# An antibody Fv against a CoA-binding protein

The starting design was an antibody Fv set against a largely acidic, helical face of a CoA-binding protein from an Acidimicrobiia bacterium. All structures and binding effects described here came from computational prediction, not laboratory measurement.

Target: MRDLLKDKQTSVAVVGATDSPGKYGGIIYRFLKKKGYVVWAVNPNTETVDGDPAQPHLEDLPSQPDIIDFVVPADVGKVVAEEVIELGWDNVWLQPGAESPDLIDVLRETGISTIHDDCIMVQVNQIPG

Starting design: VH: EVQLVESGGGLVQPGGSLRLSCAASGFTFSNYAMHWVRQAPGKGLEWVGLIIVKKGKTIYDPKFQDRATISADNSKNTAYLQMNSLRAEDTAVYYCARGRRYSLAYWGQGTLVTVSS VL: DIQMTQSPSSLSASVGDRVTITCRASRDIYNLLNWYQQKPGKAPKVLIYYASNLEEGVPSRFSGSGSGTDYTLTISSLQPEDFATYYCLQLGGYPYTFGQGTKVEIK

A model of the two together, with the target as the first chain:
């Protein structure tokens, strides 16, 4: 999964993207967009993020994202993980604060590739260029 | 339009085997999990298991794990439920279903399996 | 396994009555709870998903409430077409489990 960040054509769905001040969902969304990745906002509570359309559910996205970045509390993440499972999608990245043992176990049991205890922005900043 | 059509039900002897089919249309089959649910006559609904079609990953209710095999053929847009060592208690209508919005929103009409001598 | 205790098992009601049906989970299911209606000889039909969200095309007299382990389906004014069996389904953990059902009969 981390190697996908070396390709600027990589798509990242940011679950919990928002324009609300001080929220990491907005910080991460704008960071990845500025770095040149294809980014999609997923948040049922807003119509737009950084001037882009936001979709209420993963199923509403144009296609399967290469990475699904969870920037929501773990209880919300469990609900979204059920949608990932139903869609047969893969590559879930749990931001610090989005993870719990139960959520990690559900993703692992269903065979979904998962990163946790790691910030996607830190990993992007470590890529040369 | 999403459509699911089960087939392959019928009369089977105890100890026998049966393979049920769920033909799917109106969506990209490989992008979804397919579920099997059964209902004995006059009884409640019982979840049997699922397949994540893209990955081939199956999850079963432990009650069926030794006797049931769920599979899928993406080239035919079809999910299957193979049941072995059938007993009278396996007499039921078997449904396939596909999820939407955290629910089993799309169902077939079911196929009846009768296990009787 | 998560046990779902649905009550009552059956009830008799008149057209216009308010009907409530409850499901209790043996542990937190994070609002991953559906309500289904089933009529004889038909497949189940989802009414409510995520505990309280009304499925498209379902009449507004149906509502869901609850959180954690305790969930309720309410029919605010029972209609003739609502005589059916109702099931809850939890998706909070594998295996997925249904409540045993509630048959709503005409009084």
């Amino acid at each position: 999964m981390r190697d996908l960040l070396k390709d600027k054509q990589t798509s990242v769905a940011v679950v919990g993207a928002t324009d609300s001040p001080g929220k990491y969902g907005g910080i991460i969304y704008r960071f990845l967009k500025k770095k040149g990745y294809v980014v999609w906002a997923v948040n049922p509570n807003t119509e737009t993020v950084d001037g882009d359309p936001a979709q209420p559910h993963l199923e509403d996205l144009p296609s399967q994202p290469d990475i699904i970045d969870f920037v929501v509390p773990a209880d919300v993440g469990k609900v979204v993980a059920e949608e990932v499972i139903e869609l047969g999608w893969d590559n879930v990245w749990l931001q610090p604060g989005a993870e719990s043992p139960d959520l990690i176990d559900v993703l692992r049991e269903t065979g979904i590739s998962t990163i946790h205890d790691d910030c996607i922005m830190v990993q992007v900043n470590q890529i040369p260029g | 339009e999403v459509q699911l059509v089960e087939s392959g039900g019928g009369l089977v002897q105890p100890g026998g085997s049966l393979r049920l089919s769920c033909a799917a249309s109106g969506f990209t089959f490989s992008n979804y999990a397919m579920h099997w649910v059964r209902q004995a006559p006059g009884k409640g609904l019982e979840w049997v298991g699922l397949i994540i079609v893209k990955k081939g990953k199956t999850i079963y209710d432990p009650k069926f794990q030794d006797r049931a095999t769920i599979s899928a053929d993406n080239s035919k847009n079809t999910a299957y439920l193979q049941m072995n060592s059938l007993r009278a208690e396996d007499t039921a209508v078997y449904y396939c279903a596909r999820g939407r919005r955290y629910s089993l929103a799309y169902w077939g009409q079911g196929t009846l399996v009768t296990v009787s001598s | 396994d998560i046990q779902m205790t649905q009550s009552p098992s059956s009830l008799s009601a008149s057209v216009g009555d308010r009907v409530t049906i409850t499901c209790r989970a043996s542990r937190d299911i994070y609002n991953l709870l559906n309500w289904y209606q089933q009529k004889p000889g038909k497949a189940p039909k989802v009414l409510i998903y995520y505990a309280s969200n009304l499925e498209e095309g379902v009449p507004s007299r149906f509502s869901g409430s609850g959180s954690g382990t305790d969930y309720t389906l309410t029919i605010s004014s029972l209609q003739p077409e609502d005589f059916a069996t109702y099931y809850c389904l939890q998706l909070g953990g594998y295996p997925y489990t249904f409540g045993q059902g509630t048959k709503v009969e005409i009084k």

Numbering runs sequentially along each chain. Antibody residues are labelled VH or VL, and unlabelled residues belong to the target.

VH CDR1 met the target's helical Glu86, while VH CDR2 reached Ile85, Thr110 and neighbouring loops. VH CDR3 lay against His57, Glu59 and Val79, and VL touched Lys78, Val79, Glu82 and Thr110. Each candidate was compared with the reference, the best design so far, which was initially the starting design.

## The helical face and its flanks

The first candidate had asparagine in place of VH Tyr32, serine in place of VH Ile52 and isoleucine in place of VH Lys54. Predicted affinity dropped sharply. VH Tyr32 had only grazed the target, but VH Ile52 had packed against Ile85 and VH Lys54 had hydrogen-bonded to Gln64. Serine offers little hydrophobic surface, and an isoleucine side chain cannot hydrogen-bond. No reliable pose emerged, so these explanations remained inferences.

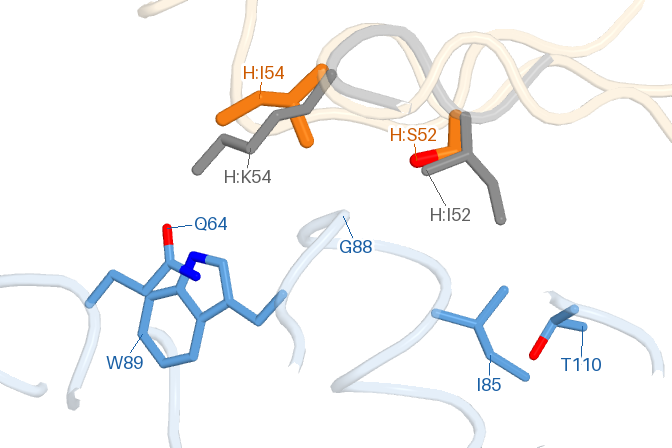
VH Ile54 and VH Ser52 on the reference pose near Gln64 and Ile85, with old side chains gray, new ones orange and target residues blue. Each close-up shows one of several predicted models, with close polar atoms joined by dashes; the text counts only contacts that most of the models share.

The next candidate combined lysine in place of VH Ala33, tyrosine in place of VH His35 and leucine in place of VH Tyr102. Its predicted binding seemed far weaker than the reference's, and its placement was uncertain. VH Ala33 and VH His35 had both hydrogen-bonded to Glu86, the former backbone to backbone, and larger residues may have crowded that site. The aromatic ring resting on His57 and Val79 was also gone.

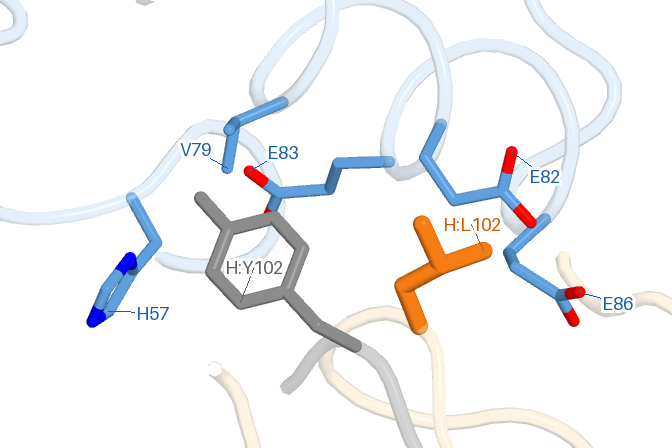
VH Leu102 on the reference pose beside His57 and Val79.

Another carried glutamine in place of VH His35, tyrosine in place of VL Leu32 and valine in place of VL Tyr50. It was predicted to lose heavily against the reference. Both original VL residues had packed on Val79, so enlarging one and shrinking the other may have spoiled the fit. Without a dependable pose, it was unclear whether glutamine could still reach Glu86.

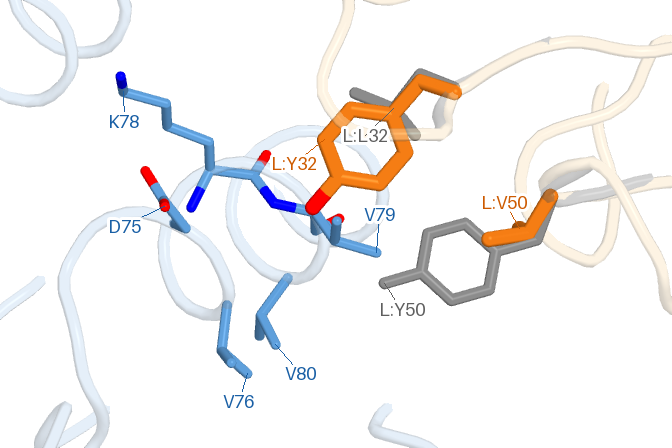
VL Tyr32 and VL Val50 on the reference pose around Val79.

With leucine in place of VH Lys57 and arginine in place of VH Tyr102, the modelled interaction was greatly weakened. The lysine had touched Thr110 and hydrogen-bonded to the Glu109 backbone, while the tyrosine had covered His57 and Val79. No convincing complex formed, and neither mutation could be blamed alone.

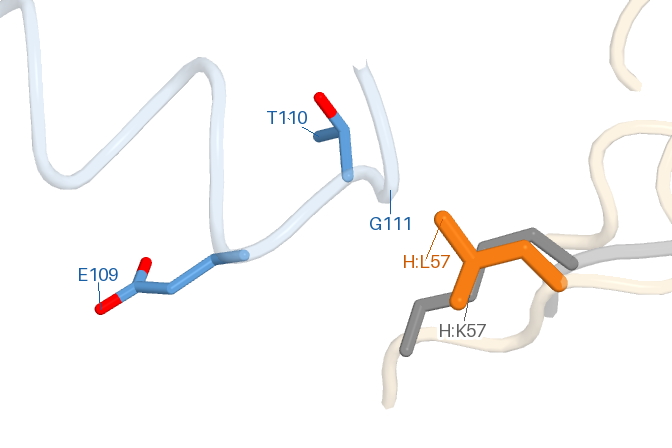
VH Leu57 near Glu109, Thr110 and Gly111.

Phenylalanine in place of VH Lys57 came with alanine in place of both VH Gly99 and VH Ser103. Computed affinity fell steeply, leaving no settled pose. The rigid ring may have fitted poorly beside Thr110. VH Gly99 had only brushed Glu86 and VH Ser103 had no steady contact, so contacts said little about the alanines.

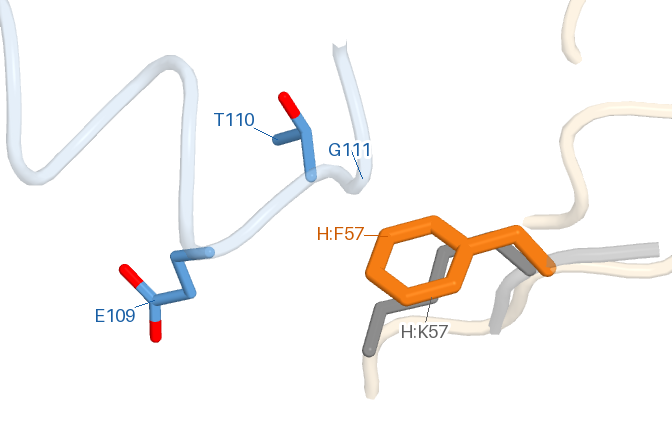
VH Phe57 on the reference pose beside Glu109 and Thr110.

Isoleucine in place of VH His35 was paired with tryptophan in place of VL Leu32. Binding appeared much weaker in the prediction, which found no secure placement. Isoleucine could not supply the histidine's hydrogen bond to Glu86, and tryptophan may have been too bulky where leucine had met Val79.

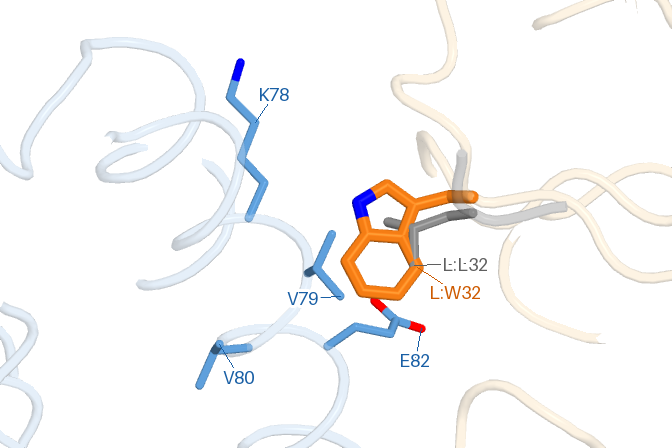
VL Trp32 on the reference pose near Lys78 and Val79.

## Polar contacts and aromatic packing

Aspartate in place of VH Lys55, with glycine in place of VL Tyr96, was expected to trail the reference by a wide margin. The lysine had formed a salt bridge with Asp90 and bonded to the Gly111 backbone, and aspartate plausibly introduced repulsion there. Glycine removed the side chain that had hydrogen-bonded to Glu82. The pose was unresolved.

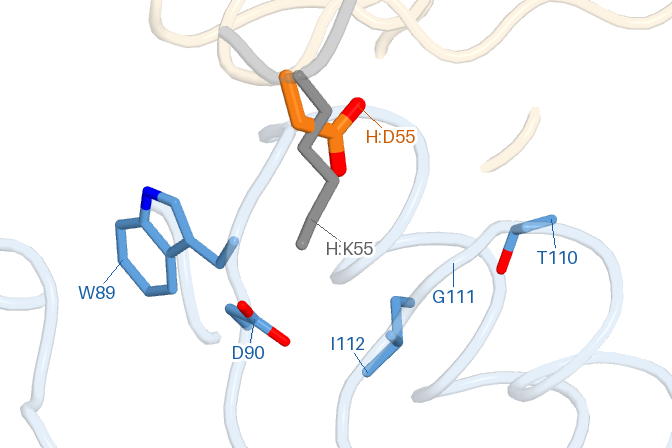
VH Asp55 on the reference pose near Asp90 and Gly111.

The following candidate had glutamine in place of VH Lys55, phenylalanine in place of VH Tyr102 and threonine in place of VL Tyr30. Its predicted interaction was much impaired, with no trustworthy pose. Glutamine lacked the charge to pair with Asp90, and threonine offered less surface to Lys78. Phenylalanine kept the ring that had met His57 and Val79, but lacked the hydroxyl.

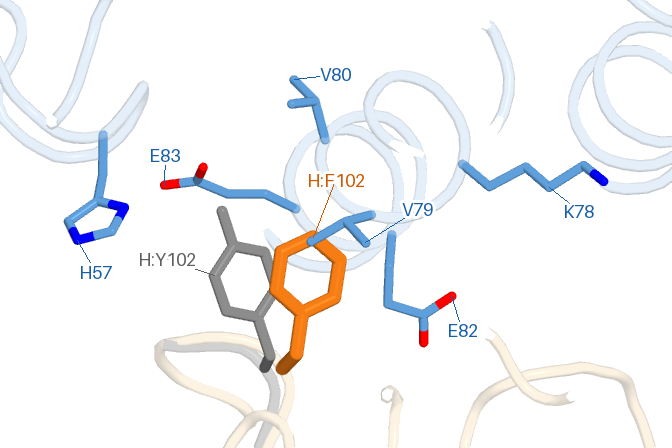
VH Phe102 on the reference pose near His57, Val79 and Glu83.

Proline in place of VH Tyr32 accompanied tryptophan in place of VL Tyr50 and serine in place of VL Tyr96. Predicted affinity went far down, and the Fv found no clear position. Proline may have distorted the loop beside Glu86, while tryptophan added bulk at Val79. Serine was probably too short to inherit the bond to Glu82.

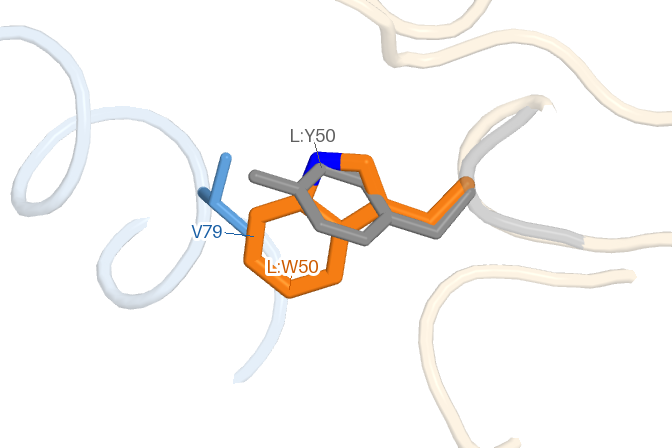
VL Trp50 on the reference pose beside Val79.

Histidine in place of VH Tyr32 was tried with lysine in place of VH Ala33 and threonine in place of VL Tyr30. Modelled binding looked far poorer than the reference's, and no pose was reliable. The small alanine had lain directly against Glu86, so lysine may have lacked room despite its complementary charge. The tyrosine that packed on Lys78 was also removed.

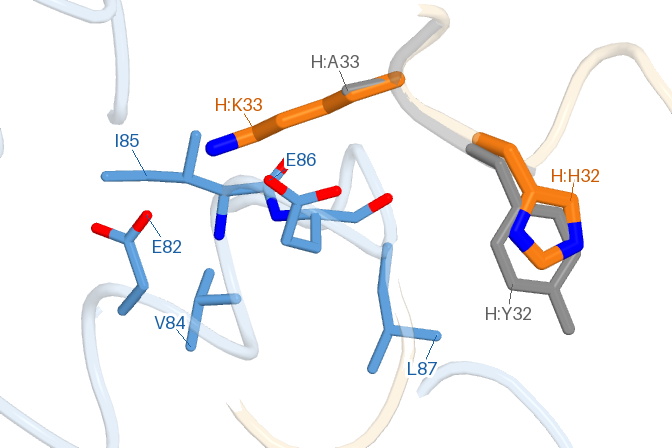
VH Lys33 and VH His32 on the reference pose near Glu86 and Leu87.

## Around Ile85, Glu86 and Val79

One candidate had valine in place of VH Ile52, serine in place of VH Gly99 and valine in place of VL Leu32. It was predicted to beat the reference on binding. The shorter valines still packed on Ile85 and Val79, respectively, and serine turned a glancing contact with Glu86 into a hydrogen bond. A small donor plausibly suited this carboxylate, although no mutation was tested alone.

Nearby, VH Leu50 gained packing on Glu86 and VH Lys54 on Gly88. VH Lys55 exchanged its backbone partner Gly111 for Trp89 and stopped packing on Asp90, while VH Arg101 lost a hydrogen bond to His57. All three mutations were carried forward in the new reference.

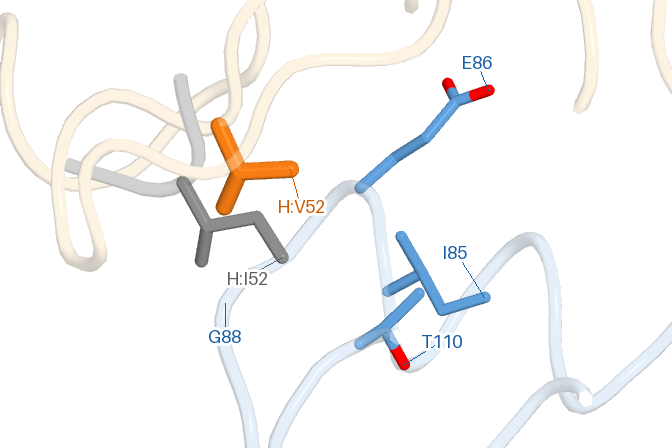
VH Val52 beside Ile85, Glu86 and Thr110.

With leucine in place of VL Val32 and phenylalanine in place of VL Tyr96, the computed interaction was severely weakened. In the new reference, the tyrosine had packed against and hydrogen-bonded to Glu86. Phenylalanine kept the bulk without the donor, perhaps an awkward combination beside a carboxylate. Leucine had been accommodated at Val79 in the starting design, but here no firm pose emerged.

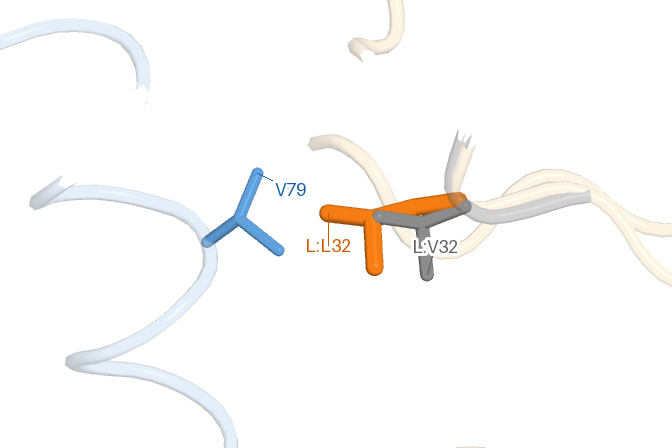
VL Leu32 on the reference pose beside Val79.

Next came leucine in place of VH Tyr32, asparagine in place of VL Gly92 and glutamate in place of VL Tyr96. Expected affinity declined steeply, and the placement was doubtful. The first two positions had barely reached the target. The glutamate, however, replaced a hydrogen-bond partner of Glu86 with a like charge, making repulsion a reasonable suspect.

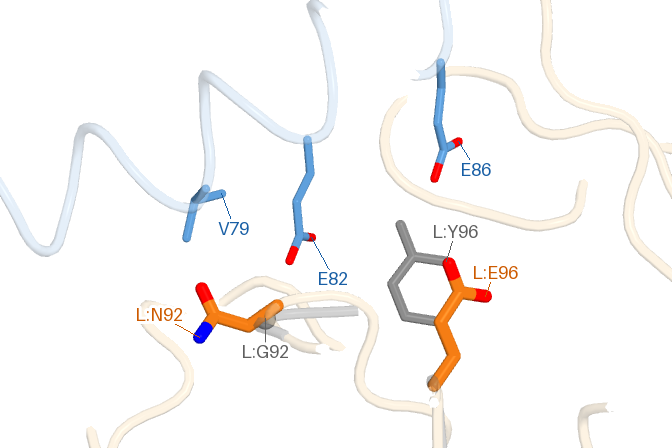
VL Glu96 and VL Asn92 on the reference pose near Val79, Glu82 and Glu86.

Isoleucine in place of VH Val52 was combined with leucine in place of VH Lys57 and aspartate in place of VL Gly93. Predicted binding seemed far below the reference's, with no credible pose. The VH mutations altered contacts with Ile85, Glu109 and Thr110. The backbone of VL Gly93 had hydrogen-bonded to Glu82, so aspartate may have brought two negative charges together.

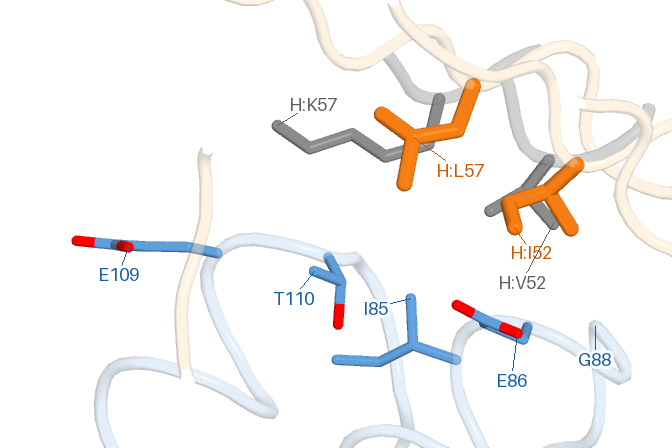
VH Ile52 and VH Leu57 near Ile85, Glu109 and Thr110.

## The glutamate cluster and Thr110

A further candidate had histidine in place of VH Tyr32, arginine in place of VH Tyr102 and leucine in place of VL Tyr96. It was predicted to outperform the reference by a wide margin. VH Tyr102 had packed on His57, Val79 and Glu83, hydrogen-bonding to the last. Arginine instead lay along Glu82, Glu83 and Glu86 and formed salt bridges with Glu82 and Glu86, its long, positive side chain apparently suiting the cluster.

VH His32 only skimmed Glu86, and VL Leu96 made no steady contact. VH Ser99 gained packing on Glu86 and VL Tyr30 on Val76. VH Ala33 lost its backbone bond to Glu86, VH Leu50 its packing there, and VH Lys54 its bond to Gln64.

Arginine had appeared earlier in a much poorer candidate, so context evidently mattered. Removing VL Tyr96 may have opened access to the glutamates. All three mutations entered the reference.

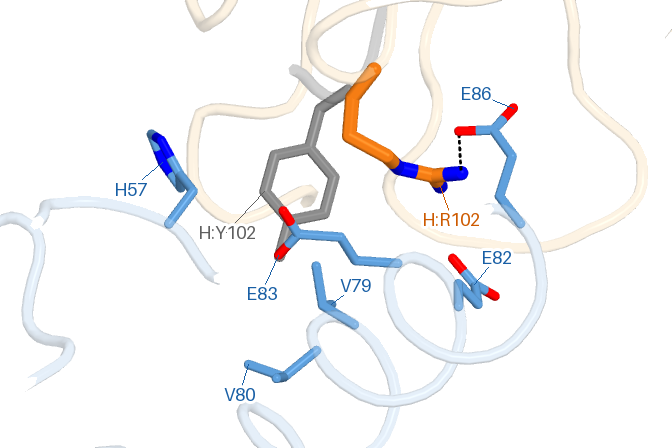
VH Arg102 beside Glu82, Glu83 and Glu86.

With leucine in place of VH Lys57 and serine in place of VL Asn53, the modelled interaction was strengthened. Leucine packed on Thr110, as lysine had, and neither VL residue made steady contact. VH Lys55 gained packing on Gly88 but lost its salt bridge with Asp90. The contacts did not clearly explain the gain. VH Lys57 had already lost its Glu109 bond, which perhaps made leucine easier to accept than before. Both mutations were kept.

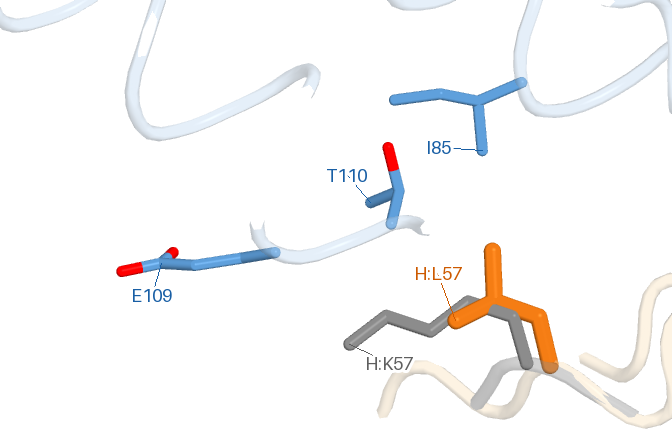
VH Leu57 near Ile85, Glu109 and Thr110.

## What the target asks of a binder

That last candidate was the best overall, with a confidently modelled interface and far stronger predicted binding than the starting design.

Final design: VH: EVQLVESGGGLVQPGGSLRLSCAASGFTFSNHAMHWVRQAPGKGLEWVGLIVVKKGLTIYDPKFQDRATISADNSKNTAYLQMNSLRAEDTAVYYCARSRRRSLAYWGQGTLVTVSS VL: DIQMTQSPSSLSASVGDRVTITCRASRDIYNVLNWYQQKPGKAPKVLIYYASSLEEGVPSRFSGSGSGTDYTLTISSLQPEDFATYYCLQLGGYPLTFGQGTKVEIK

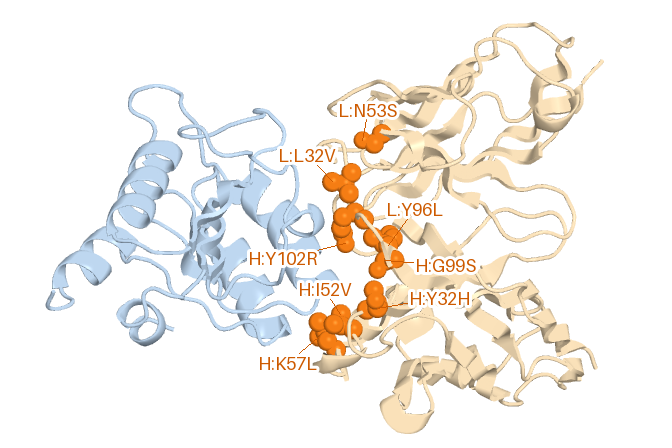
The final complex, with the target pale blue, the binder pale orange and side chains that differ from the start as orange spheres.

The predictions favored an interface centred on Glu82 and Glu86. VH Arg102 bridged both, with leucine alongside at VL position 96. VH His35 hydrogen-bonded to Glu86 and the small VH Ser99 packed against it, while the VL Gly93 backbone and VL Tyr94 met Glu82.

Around this centre, they favored modest aliphatic side chains, VH Val52 on Ile85 and VH Leu57 on Thr110. VH Lys54 and VH Lys55 lay against the Gly88 loop, and VH Arg101 bonded to Glu59 through a backbone contact. Aromatic residues covered the other flank, VL Tyr30 on Asp75 and Val79 and VL Tyr50 on His57.

The predictions disfavored candidates that added acidic residues near target carboxylates, replaced VH His35, or put bulky side chains at VH position 33 or VL position 32. Because mutations always came in groups, these preferences applied to combinations, and the same residue could fare differently with different neighbours.